A nanobody against a DUF3303 protein

The target was a DUF3303 domain-containing protein from Sulfolobaceae.

Target sequence: MKVIVIHQWEDNQKDAVNNFFTQLIDMTKQKKLPKGMKLEKISIANDSKIAICEWDVDNLDLLMQAAKQFNISWKITPIVPQTLYEHKSFF

Starting nanobody, numbered sequentially along the chain: EVQLVESGGGLVQAGGSLRLSCAASGSTFGIYSMGWYRQAPGKQRVVVASIELFGDTTYSNSVKGRFTISRDNAKNTVYLQMNSLKPEDTAVYYCWLEDVRGKDYWGQGTQVTVSS

Computed backbone of the complex, before any changes:
């Protein structure tokens, strides 16, 4: 299932956020994420202090239990999206 | 650099319990696995239990059902609850960490002695 996680931080949390994303990318490359979790994309807007992670997971509870292990101190918002419109003209 | 501090070892009667703790400090970024090894006199150091960042645990057959490993990621601390202790559990217990890239870190060890 597709899950979007929105990260929002304050200036004093910037280093912790950077360390988290570095660790998350490293774990993805080393194939050390839990079975049934796939990180598909991270998009970051540093000026807005927002990042968006796109996940393919077996269930939301698996993702949320894994997220607890990172001891995240900034706001995270999980979203289970429904497609309202998609332009399907892909290369 | 990572520093490991073990505590909770000592002398206990057979059938008793001990709780080991190991706190990591310093550059603890990227720690993935935590656990315990033990070395009895004249023996090789062997795995007792390990726990991964997301909670998956592994136990040696000799301790299954008697020992419980846990971790507190906020404190970078791993615990080993040792119940129903036997004289054959007598060893030096070493805290062990592994980062996501496979680099190992070792504690200095804590003595556990189980008397009959």
């Amino acid at each position: 299932m597709k899950v979007i996680v929105i990260h929002q931080w304050e200036d004093n949390q910037k280093d912790a956020v950077n360390n988290f994303f570095t660790q998350l990318i490293d774990m993805t490359k080393q194939k050390k994420l839990p079975k049934g979790m796939k990180l598909e994309k991270i998009s970051i807007a540093n000026d807005s202090k927002i990042a968006i992670c796109e996940w393919d997971v077996d269930n939301l509870d698996l993702l949320m239990q894994a997220a607890k292990q990172f001891n995240i101190s900034w706001k995270i918002t999980p979203i289970v999206p429904q497609t309202l419109y998609e332009h399907k003209s892909f290369f | 650099e990572v520093q490991l501090v073990e505590s909770g070892g000592g002398l206990v009667q057979a059938g008793g319990s001990l709780r080991l703790s190991c706190a990591a400090s310093g550059s603890t970024f990227g720690i993935y696995s935590m656990g315990w090894y033990r070395q009895a006199p004249g023996k090789q150091r062997v795995v007792v239990a390990s726990i991964e960042l997301f909670g998956d645990t592994t136990y040696s057959n000799s301790v299954k059902g008697r020992f419980t490993i846990s971790r507190d990621n906020a404190k970078n601390t791993v615990y080993l609850q040792m119940n129903s202790l036997k004289p054959e559990d007598t060893a030096v217990y070493y805290c062990w960490l592994e980062d996501v890239r496979g680099k190992d870190y070792w504690g200095q060890g804590t003595q556990v002695t189980v008397s009959s």

Every structure here, and every gain, loss or lack of change, was computed rather than measured.

The first round tried Y32H in the nanobody's CDR1. The tyrosine lay against the target's M27 and K32 and hydrogen bonded to the backbone of K32. The modelled interaction got weaker, and the variant could not be placed reliably on the target. Histidine's smaller, more polar ring may be a poor cover for methionine and the hydrocarbon stem of lysine.

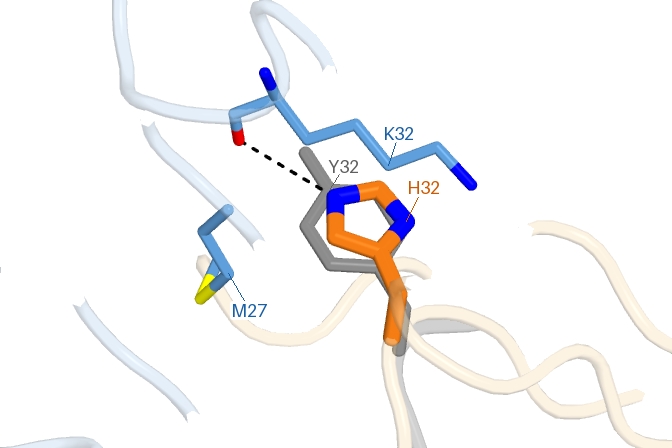
Y32H beside M27 and K32, with the old side chain in gray, the new one in orange and target residues in blue. Throughout, dashed lines are the polar contacts of just the one model drawn; a bond that most other predictions lack is treated as absent in the text.

Round two combined F29S and Y32L, replacing the CDR1 rings that touched the target's N19 and T22, and its M27 and K32, respectively. The result was a predicted loss, with no dependable pose. Giving up two broad aromatic faces probably mattered, though the cost could not be split between them.

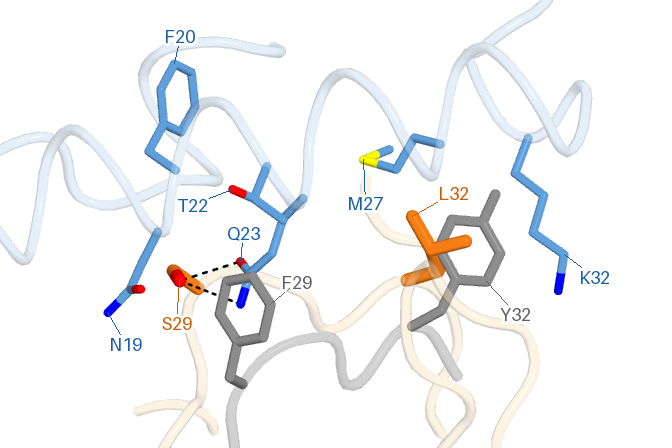
F29S and Y32L with target residues N19, F20, T22, Q23, M27 and K32.

Next came F54Y in CDR2 and R101Y in CDR3. F54 nestled among the target's M27, L33, P34, A66, Q69 and F70, while R101 formed a salt bridge with its D26. The modelled interaction weakened and the placement became uncertain. A hydroxyl in a mostly greasy pocket, the missing positive charge, or both could have been responsible.

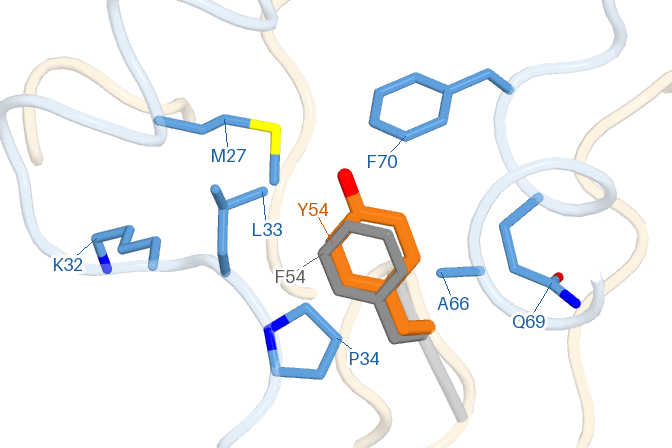
F54Y laid onto the parent's pose, near the target's M27, L33, P34 and F70.

Round four made the single replacement F54H in that same pocket. It gave a predicted loss and no trustworthy arrangement of the two proteins. Histidine's ring nitrogens need hydrogen-bond partners, which these largely nonpolar surroundings probably could not supply.

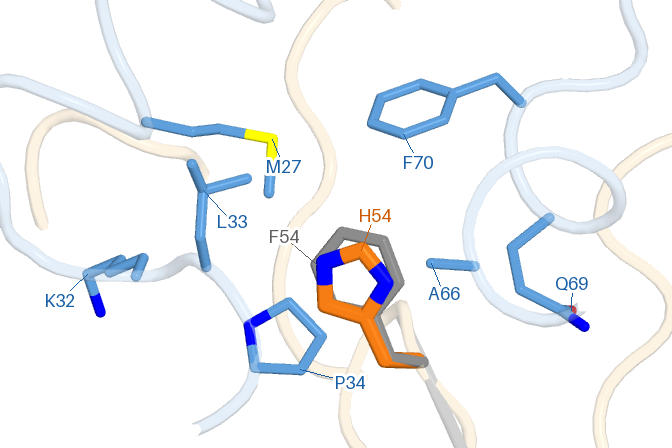
F54H laid onto the parent's pose, near the target's M27, L33, P34 and F70.

Y32D and V100K followed together. Y32 had touched the target's M27 and K32, and V100, in CDR3, its D26 and M27. The modelled interaction was weaker, with the pose unresolved. Although each new charge had an opposite charge nearby on the target, both replaced side chains that covered M27, where burying a charge would likely be costly.

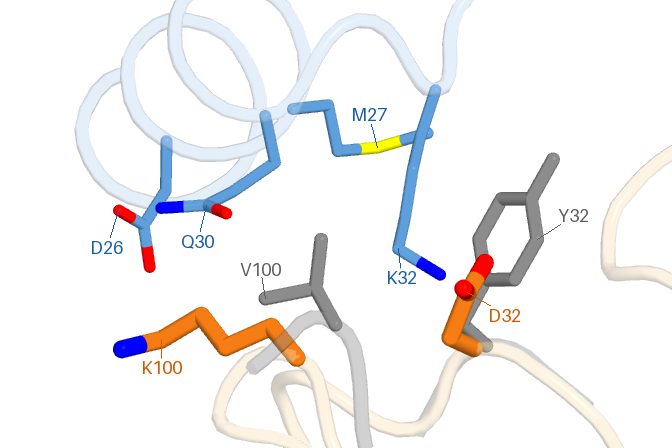
Y32D and V100K laid onto the parent's pose, with target residues D26, M27, Q30 and K32.

Round six paired Y32L, at the contact with the target's M27 and K32, with L53I in CDR2, where leucine met the target's M27, Q69 and F70. A predicted loss followed, without a reliable complex. Both new residues were hydrophobic, which suggested that shape mattered too at one or both sites.

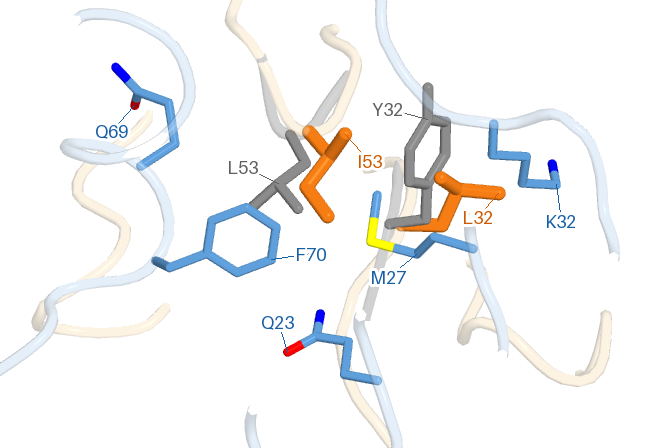
Y32L and L53I laid onto the parent's pose, with target residues Q23, M27, K32, Q69 and F70.

L53V then shortened the side chain resting on the target's M27, Q69 and F70. The modelled interaction got weaker, and no clear pose emerged. Valine branches close to the backbone and may have lacked the reach to span these residues.

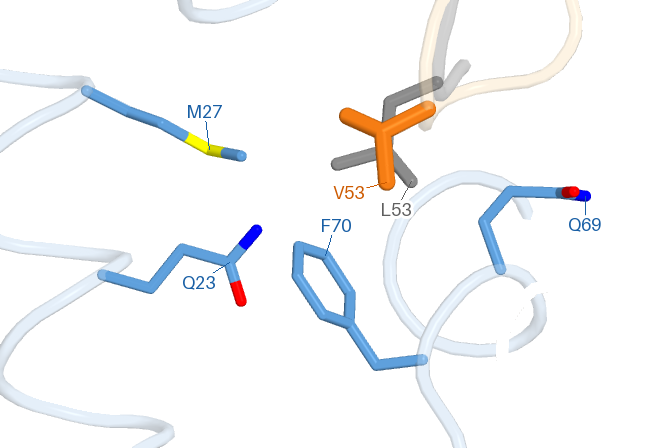
L53V with target residues Q23, M27, Q69 and F70.

Round eight tried Y32P, removing the ring that lay along the target's M27 and K32. This was a predicted loss, with the nanobody's position left in doubt. Proline offers little reach and restricts the backbone, so it may also have distorted CDR1.

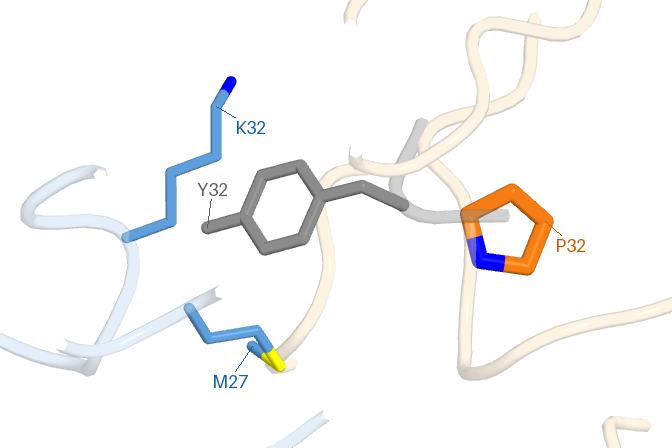
Y32P laid onto the parent's pose, beside the target's M27 and K32.

Y32I and L53V came next, changing two neighbors of the target's M27 that also reached K32, and Q69 and F70, respectively. The modelled interaction weakened, and the variant found no convincing placement. L53V had been unfavorable alone, so this said little about isoleucine at 32.

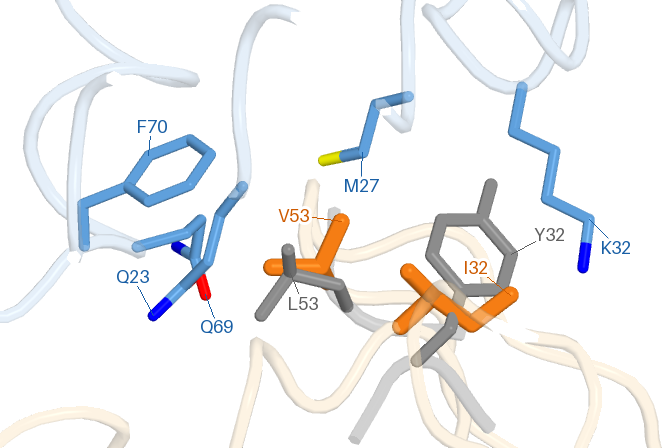
Y32I and L53V with target residues Q23, M27, K32, Q69 and F70.

Round ten made L53Y, putting a ring where leucine had touched the target's M27, Q69 and F70. The outcome was a predicted loss, and no dependable contacts could be read. One possibility was that tyrosine's polar tip had no suitable partner there. The starting design was still the parent sequence.

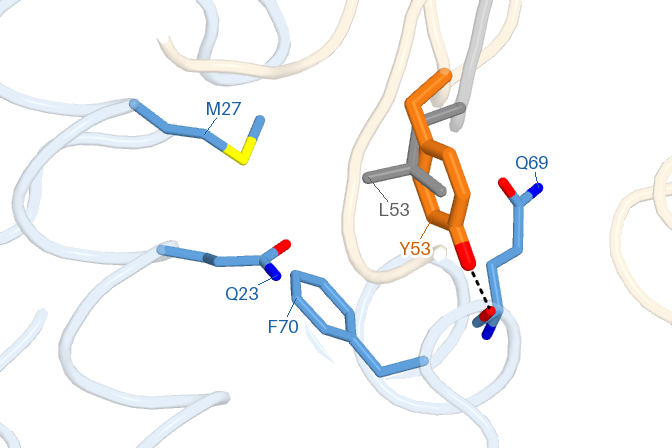
L53Y with target residues Q23, M27, Q69 and F70.

G102N added a side chain at a CDR3 position that had made no consistent contact with the target. The modelled interaction got stronger. The asparagine hydrogen bonded to the target's K32, probably adding a polar anchor while sparing the existing hydrophobic contacts. This variant became the parent sequence.

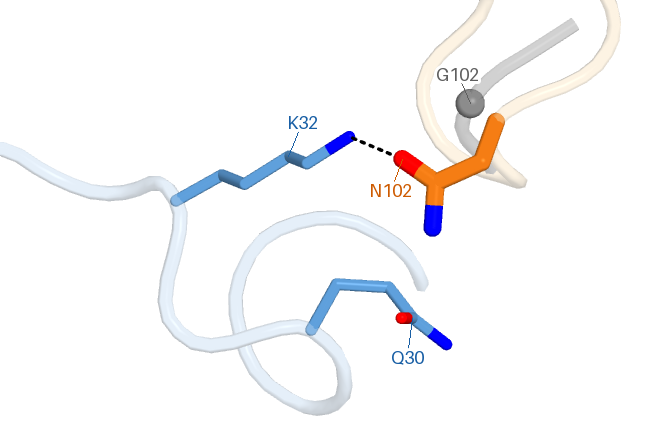
G102N with target residues Q30 and K32.

Round twelve combined Y32R and R101Y, replacing the ring against the target's M27 and K32 and the arginine paired with its D26. The predicted loss was large, and the pose could not be settled. The pair removed a salt bridge and brought a positive charge toward a target lysine, and either might have hurt.

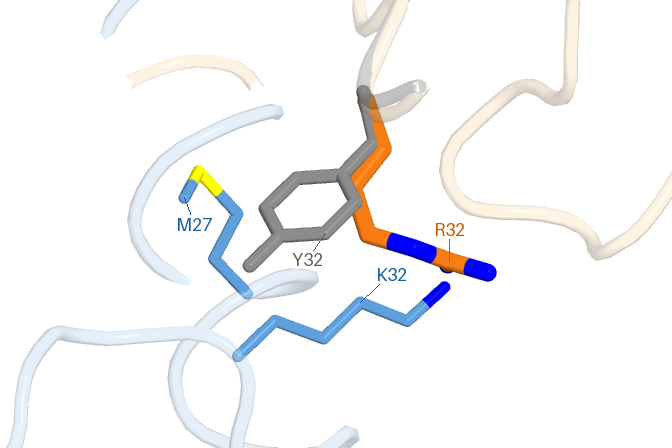
Y32R laid onto the parent's pose, beside the target's M27 and K32.

L53F returned to the leucine touching the target's M27, Q69 and F70. The modelled interaction got much stronger. Phenylalanine kept those contacts and reached the target's Q23, while the nanobody's V100 gained contacts with Q30 and K32. A broad nonpolar ring seemed to fill the site better, and the contrast with L53Y pointed to tyrosine's hydroxyl as the earlier problem. L53F joined G102N in the parent sequence.

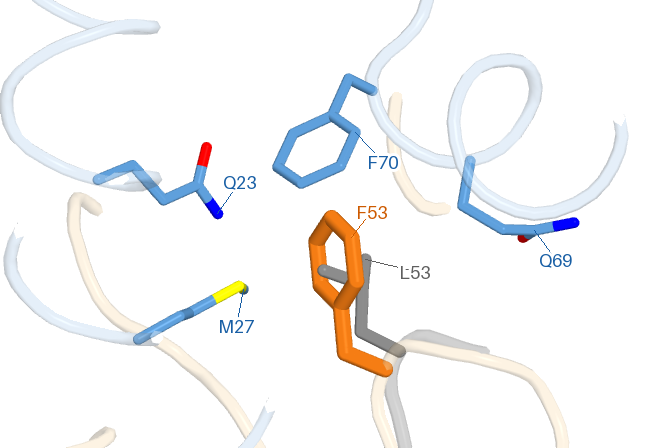
L53F with target residues Q23, M27, Q69 and F70.

Round fourteen tried Y32N at the tyrosine that touched the target's M27 and bonded to the K32 backbone. It brought a large predicted loss and no reliable placement. Asparagine can form hydrogen bonds, but it probably could not replace the ring's surface.

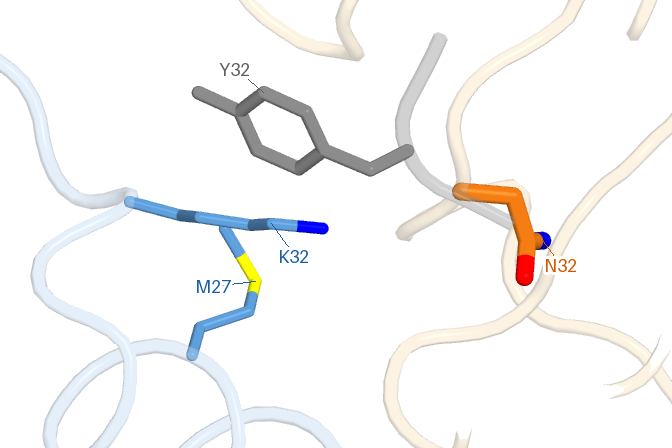
Y32N beside the target's M27 and K32.

Y32F was then paired with D99T in CDR3. The tyrosine had the same contacts with the target's M27 and K32, while D99 only grazed K32. Together they gave a predicted gain. F32 kept the ring contacts without the hydrogen bond, T99 remained marginal, and V100 stopped packing against K32. These contacts did not explain the gain, and neither replacement could be credited alone, but the hydroxyl at 32 appeared dispensable. Both entered the parent sequence.

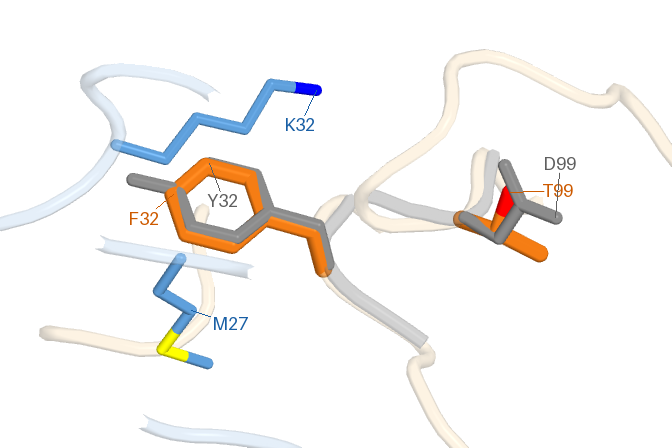
Y32F and D99T with target residues M27 and K32.

Round seventeen's predecessor, round sixteen, combined F53I and N102S.

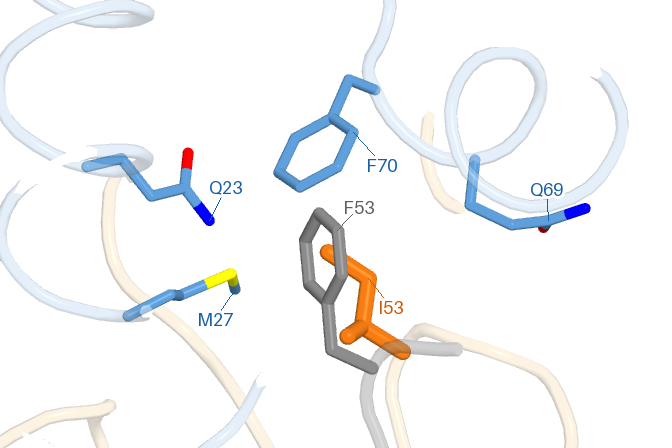

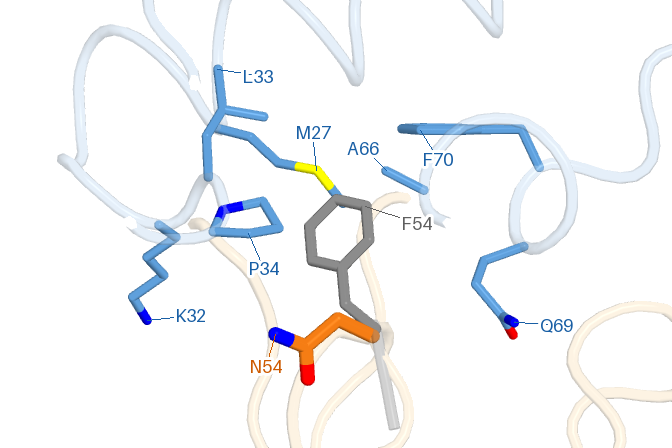

EVQLVESGGGLVQAGGSLRLSCAASGSTFGIFSMGWYRQAPGKQRVVVASIEFFGDTTYSNSVKGRFTISRDNAKNTVYLQMNSLKPEDTAVYYCWLETVRNKDYWGQGTQVTVSS

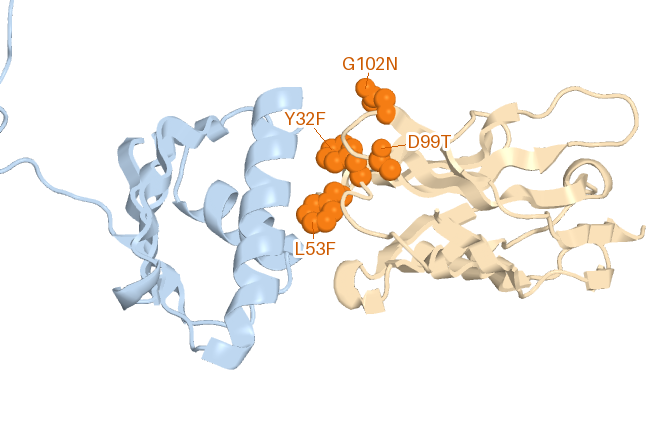